# Shaping a minibinder against 6-carboxy-5,6,7,8-tetrahydropterin synthase

The target is a bacterial 6-carboxy-5,6,7,8-tetrahydropterin synthase: MATTVTVKVYFEAAHRLHNPQRSDEWNREVFGKCNNPHGHGHNYVIEASVTGEVDPDSGYLIDMKDLKAVLNGVVVNDVDHRHLNIEVPWLEDIIPSAENLARVFFERVAPALPQGIMLTALTVHETDRNSATYTNS

The starting design is a minibinder of 63 residues: QNPDRWEQLLVTASEAYAREALRYYRREYGDEYEFKIVPARNRDTGEKYYIVYFRGPDIDELR

The site on the target combines strands, which carry E12 to A14 and H40 to N43, with loops that carry N36 to G39 and H81 to E87. It is rich in histidines, whose rings offer both packing surfaces and hydrogen bonds. The binder lays its first strand across this site, pairing the backbone of its L9 with target G41. The binder's next loop meets target E87, and its first helix lies against target P37 and H38.

All structures and outcomes here are computed rather than measured, so a change in binding means a change in how favorably a predicted interface is rated. Each mutant is compared with the baseline, the best design so far, and its substitutions are carried forward only if it ranks higher.

## The first helix and the approach to target E87

The first mutant, E20->V, ranks about level with the starting design. Binder position 20 lies in the first helix, where glutamate and valine alike only graze target H38. Elsewhere, binder V11 loses its packing against target E12 and binder Y17 its hydrogen bond to target H83, at no evident net cost. The charge at this peripheral position seems to matter little, and E20 stays.

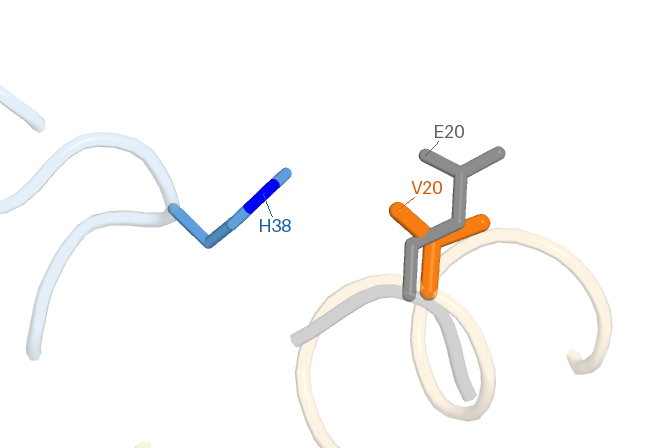
Binder E20->V beside target H38, with the old side chain in gray, the new one in orange and the target in blue. Throughout, dashed lines are the polar contacts of just the one model drawn; a bond that most other predictions lack is treated as absent in the text.

For S14->N, the predicted effect is neutral. This binder loop residue hydrogen bonds to target E87 through its backbone, which asparagine can do as well as serine. A hydrogen bond between binder N42 and target D80 disappears, and the baseline is unchanged.

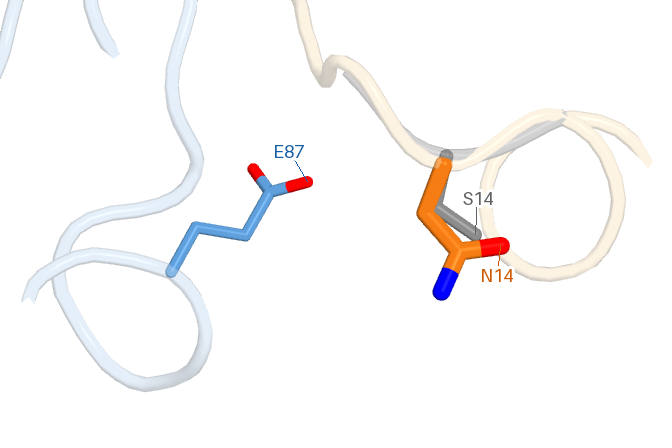
Binder S14->N next to target E87.

The double mutant T12->K + Y17->F ranks lower. In the baseline, T12 on the binder's first strand hydrogen bonds to target E87, while Y17 on its helix hydrogen bonds to target H38 and H83 and rests against both and I86. Phenylalanine keeps the ring without the hydroxyl, and lysine replaces a short polar side chain with a long, charged one. The mutant cannot be placed reliably on the target, and neither substitution can be blamed alone. Both are dropped.

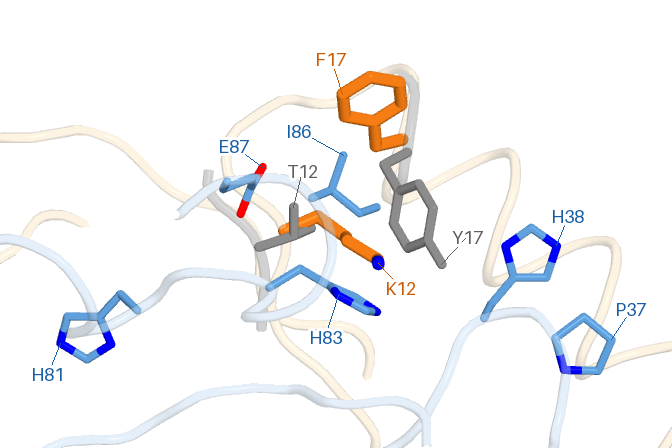
Binder T12->K + Y17->F laid onto the earlier design's pose, among target P37, H38, H81, H83, I86 and E87.

Y17->R leaves the ranking about where it was. The arginine gives up the tyrosine's contacts with target H38 and H83, lying instead against I86 and E87 and forming a salt bridge with the latter. Binder S14 also loses its backbone bond to target E87, and binder V11 its contact with target E12. The new charge pair may offset these losses, which suggests that the tyrosine's hydrogen bonds are replaceable. The baseline keeps Y17.

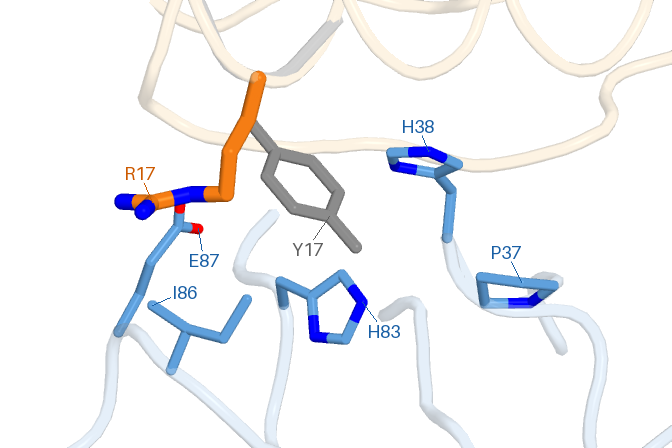
Binder Y17->R with target P37, H38, H83, I86 and E87.

## The first strand and its surroundings

The predicted effect of V11->Y + A13->Y is negative. Binder V11 sits on the first strand against target E12, A13 and H81. The binder's own A13, in the following loop, touches target R82 and bonds to E87 through its backbone. Aromatic rings may be too bulky for one or both spaces, although the mutant yields no dependable arrangement in which to check this. The smaller residues remain.

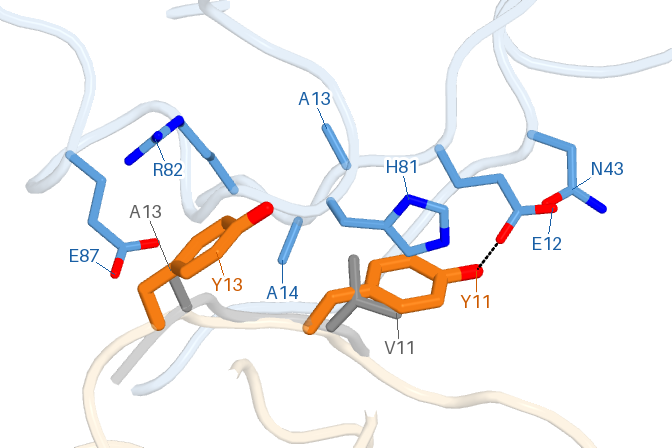
Binder V11->Y + A13->Y amid target E12, A13, A14, N43, H81, R82 and E87.

With Q8->R, the design ranks far higher. The glutamine on the binder's first strand only brushes target E12, whereas arginine forms a salt bridge with it. A longer side chain ending in a positive charge is well suited to reaching this carboxylate, and turning a marginal contact into a charge pair probably explains the gain. R8 joins the baseline.

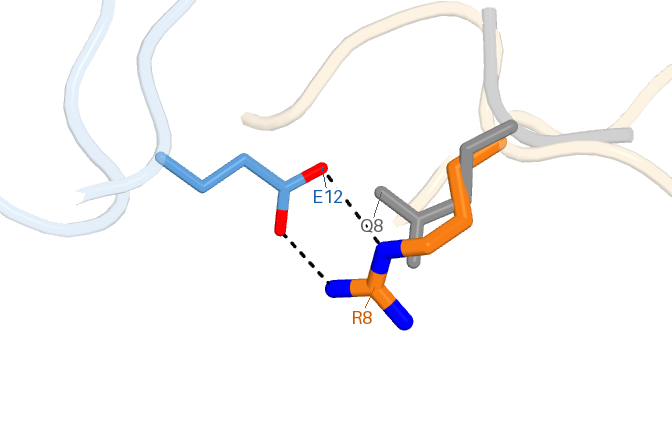
Binder Q8->R beside target E12.

T12->H has a strongly negative predicted effect. It removes the threonine that hydrogen bonds to target E87, and the resulting complex is too uncertain to reveal what histidine does instead. The lost bond may contribute, or the imidazole may be a poor match for a spot bordered by the target's own histidines. T12 is retained.

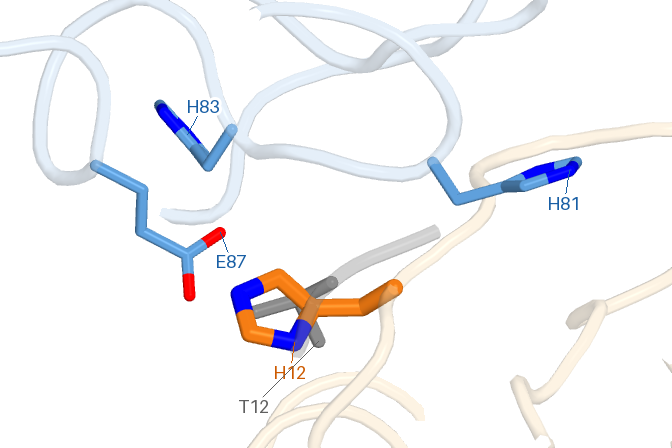
Binder T12->H near target H81, H83 and E87.

L10->N + Y49->N falls far below the baseline. Binder L10, on the first strand, packs against target H40, and binder Y49, on the third, both packs against and hydrogen bonds to target H81. Asparagine offers much less nonpolar surface to a histidine ring than either. Lost packing is therefore a plausible cause, but with no trustworthy pose and simultaneous changes, the cost cannot be divided between them. Neither is kept.

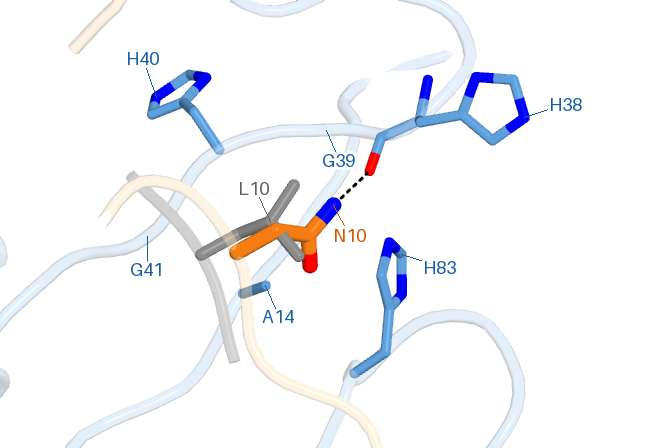
The binder's L10->N substitution with target A14, H38, G39, H40, G41 and H83.

## Contacts around target K33 and H83

Shortening an acidic side chain with E61->D makes no appreciable difference to the ranking. Position 61 lies in a loop near the binder's C terminus, and either residue makes only glancing contact with target K33. Since the charge is preserved and the contact is marginal, there is apparently little to gain or lose. E61 stays.

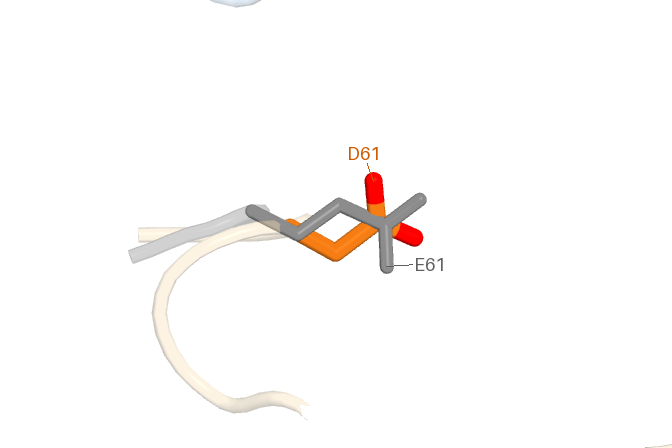
Binder E61->D, with no target residue close enough to be drawn.

T12->Y + N42->S ranks higher. Tyrosine at binder position 12 trades the threonine's hydrogen bond for packing against target H83, I86 and E87. On the binder's second strand, N42 only skims target D80 and H81 in the baseline, and serine likewise skims H81.

The neighbors adjust as well. Binder A13 gains a backbone-to-backbone hydrogen bond with target H81, and binder L10 reaches target H38. Binder Y17 comes to rest against target E87, giving up its packing on H38 and H83 and its bond to the H38 backbone. The broad contact made by the new ring is an appealing explanation, but no mutant separates it from N42->S. Both substitutions enter the baseline.

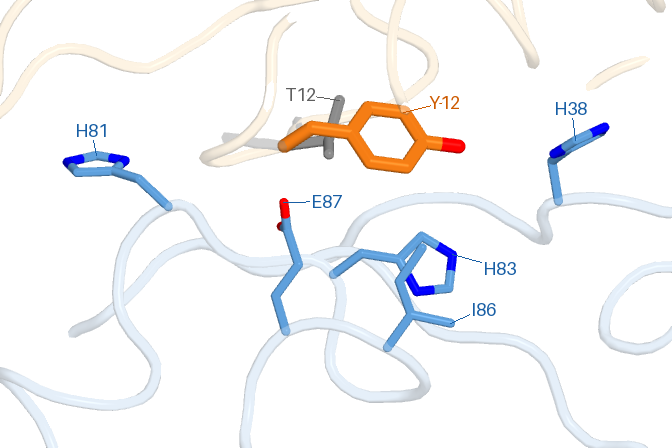
The binder's T12->Y substitution among target H38, H81, H83, I86 and E87.

From this baseline, Y12->H ranks far lower. The tyrosine that covers target H83, I86 and E87 is gone, and no reliable placement emerges for the mutant. Histidine has now fared badly in place of both a small residue and a large one, so size alone is an unlikely cause. Its particular shape and polarity may suit this site poorly. Y12 remains.

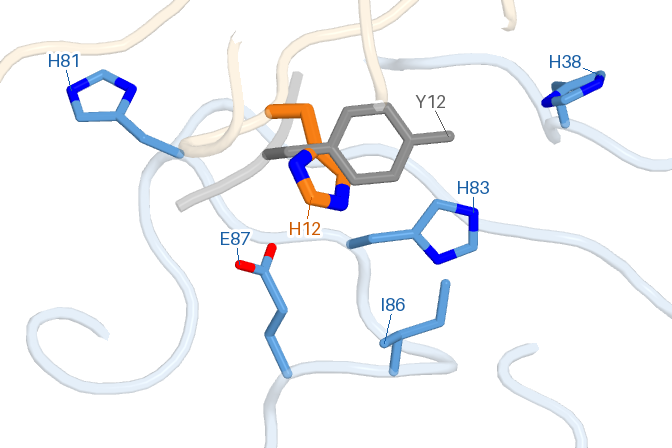
Binder Y12->H with target H38, H81, H83, I86 and E87.

## The target segment from H38 to G41

The predicted effect of A21->N is strongly negative. Binder A21 presents its methyl group from the first helix to target H38. Asparagine is larger, more polar and less favorable in a helix, so it could crowd the histidine or unsettle the helix itself. The modelled complex is too uncertain to distinguish these possibilities, and alanine is kept.

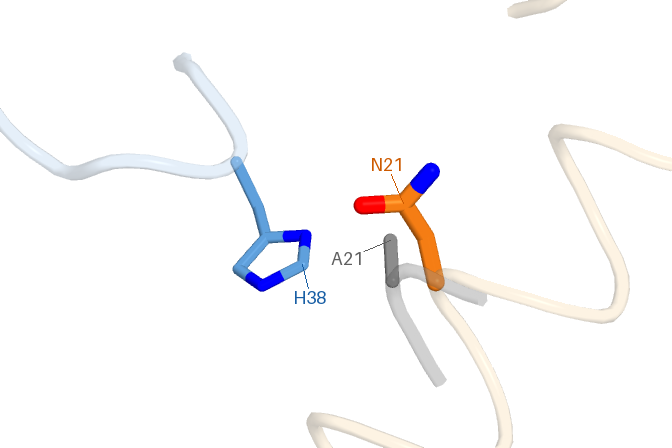
Binder A21->N beside target H38.

L9->Q + E20->Q also ranks far lower. Binder L9 pairs with target G41 through the backbone, while binder E20 hardly reaches target H38. These contacts do not explain the result, since glutamine has the same backbone groups, and the mutant has no dependable pose. Position 20 accepted valine earlier, which hints that the leucine matters, perhaps by supporting the strand, but neither glutamine is tested alone. Both are discarded.

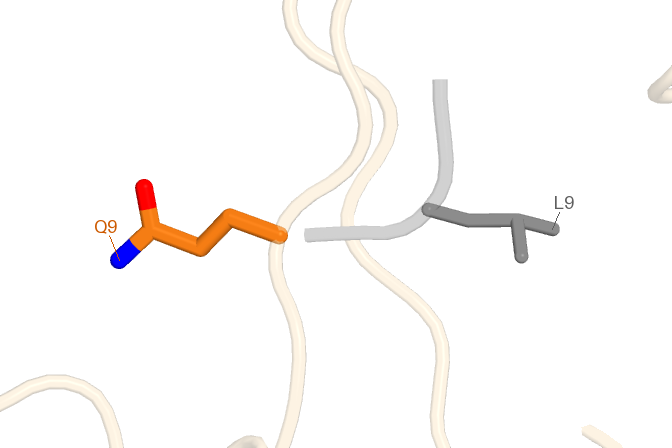
Binder L9->Q laid onto the earlier design's pose, with no target residue close enough to be drawn.

## The binder's sheet and adjoining loop

S14->N, tried on the present baseline, has a positive predicted effect. Serine and asparagine again make the same backbone hydrogen bond to target E87, so the contacts offer no explanation. The substitution was neutral before the binder acquired R8, Y12 and S42, which shows that an outcome can depend on the surrounding sequence. N14 is carried forward.

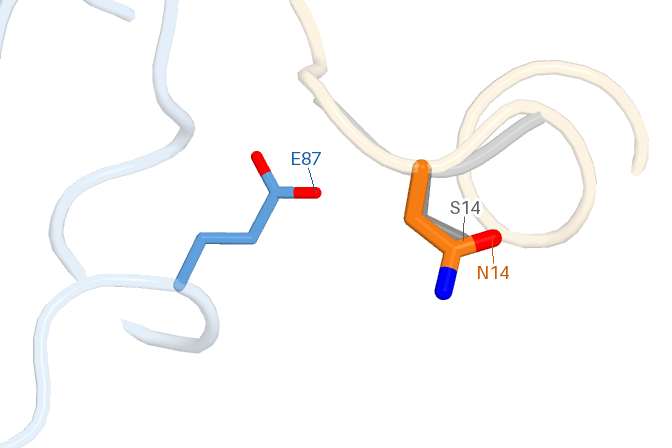
Binder S14->N alongside target E87.

L10->S drops the design far down the ranking. In the baseline, binder L10 lies against target H38, G39 and H40. Serine is probably too small and polar to cover that stretch, though its contacts cannot be modelled with confidence. This single substitution shows the importance of position 10 more directly than the earlier pair containing asparagine, and leucine stays.

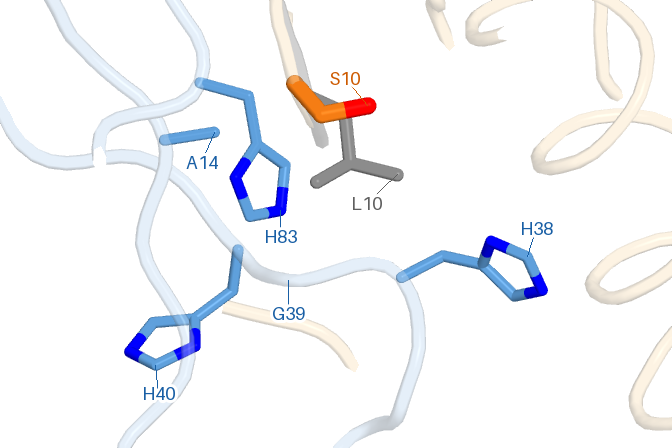
Binder L10->S among target A14, H38, G39, H40 and H83.

For V11->A + Y17->R, the predicted effect is large and negative. Binder V11 now nestles against target E12, A13, A14 and H81, and binder Y17 against target I86 and E87; the mutant finds no convincing position. Trimming valine to alanine may leave a gap. Y17->R was neutral earlier, but the tyrosine had different contacts then, so it cannot be assumed harmless here. Neither substitution is adopted.

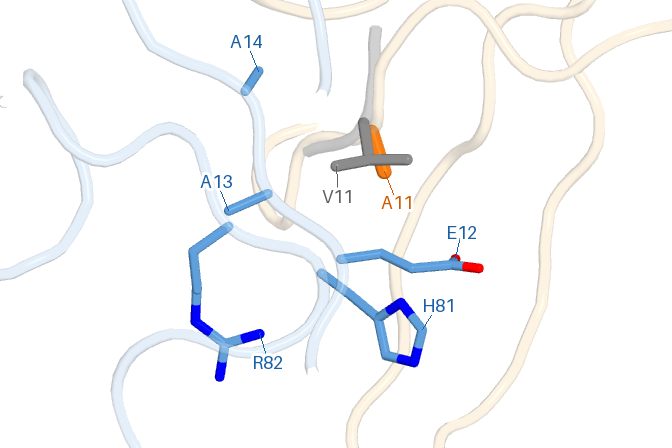
The binder's V11->A substitution with target E12, A13, A14, H81 and R82.

I51->R ranks higher than the baseline. Isoleucine on the binder's third strand has no consistent contact with the target, whereas arginine reaches target E12, packing against it and forming a salt bridge. Binder R8 keeps its own salt bridge, adds packing against E12 and gains a hydrogen bond to target N43. The arginines appear to complement each other around the acidic side chain, and R51 is kept.

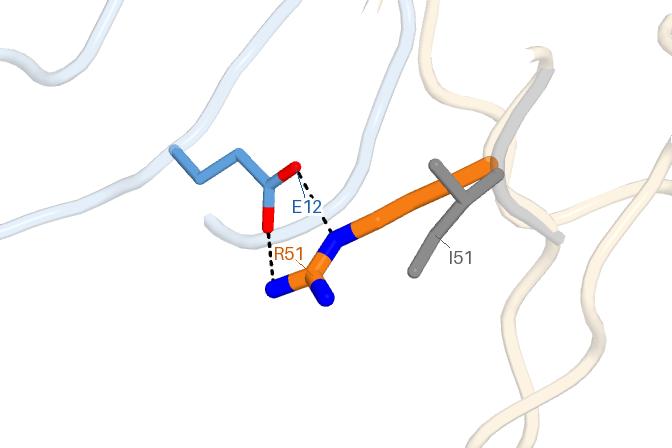
Binder I51->R beside target E12.

## The interface as a whole

The best design overall has this sequence: QNPDRWERLLVYANEAYAREALRYYRREYGDEYEFKIVPARSRDTGEKYYRVYFRGPDIDELR

It carries Q8->R + T12->Y + S14->N + N42->S + I51->R, ranks far higher than the start and has a confidently predicted interface.

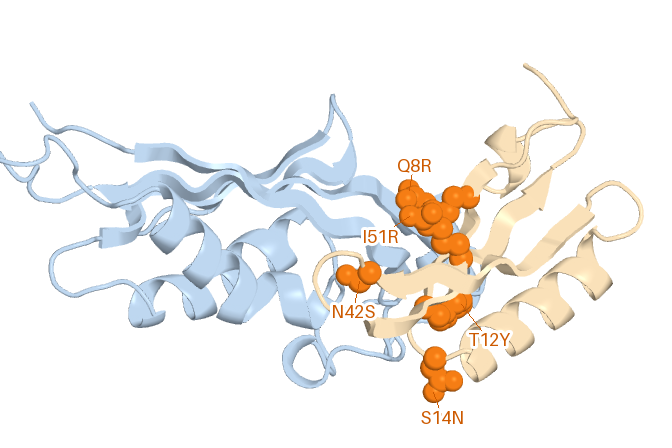
The whole final complex, with the target in pale blue, the binder in pale orange and the side chains that differ from the start as orange spheres.

The predictions favor a binder whose first strand carries the interface. Its L9 pairs with the backbone of target G41, while nonpolar side chains at positions 10 and 11, here leucine and valine, cover target H38 to H40 and the patch formed by E12 to A14 and H81. Long, positively charged side chains are favored opposite target E12, with arginine giving a large predicted gain at binder position 8 and a further gain at 51.

Toward the target's loops, the favored design places its Y12, tested only together with S42, against target H83, I86 and E87. The backbone of binder positions 13 and 14 bonds to target E87, with asparagine preferred at 14 only in the later sequence. On the binder's helix, small A21 and aromatic Y24 and Y25 meet target H38. Binder Y17, E47, Y49 and D60 complete the interface at target I86, R82, H81 and K33, respectively.

The predictions argue against histidine at binder position 12, a small polar residue at 10 and asparagine at 21. Evidence from paired substitutions also advises caution in resizing the binder's V11, enlarging its A13, replacing its L9 or Y49, or combining lysine at 12 with phenylalanine at 17. The single substitutions at peripheral positions 20 and 61 offer no predicted benefit.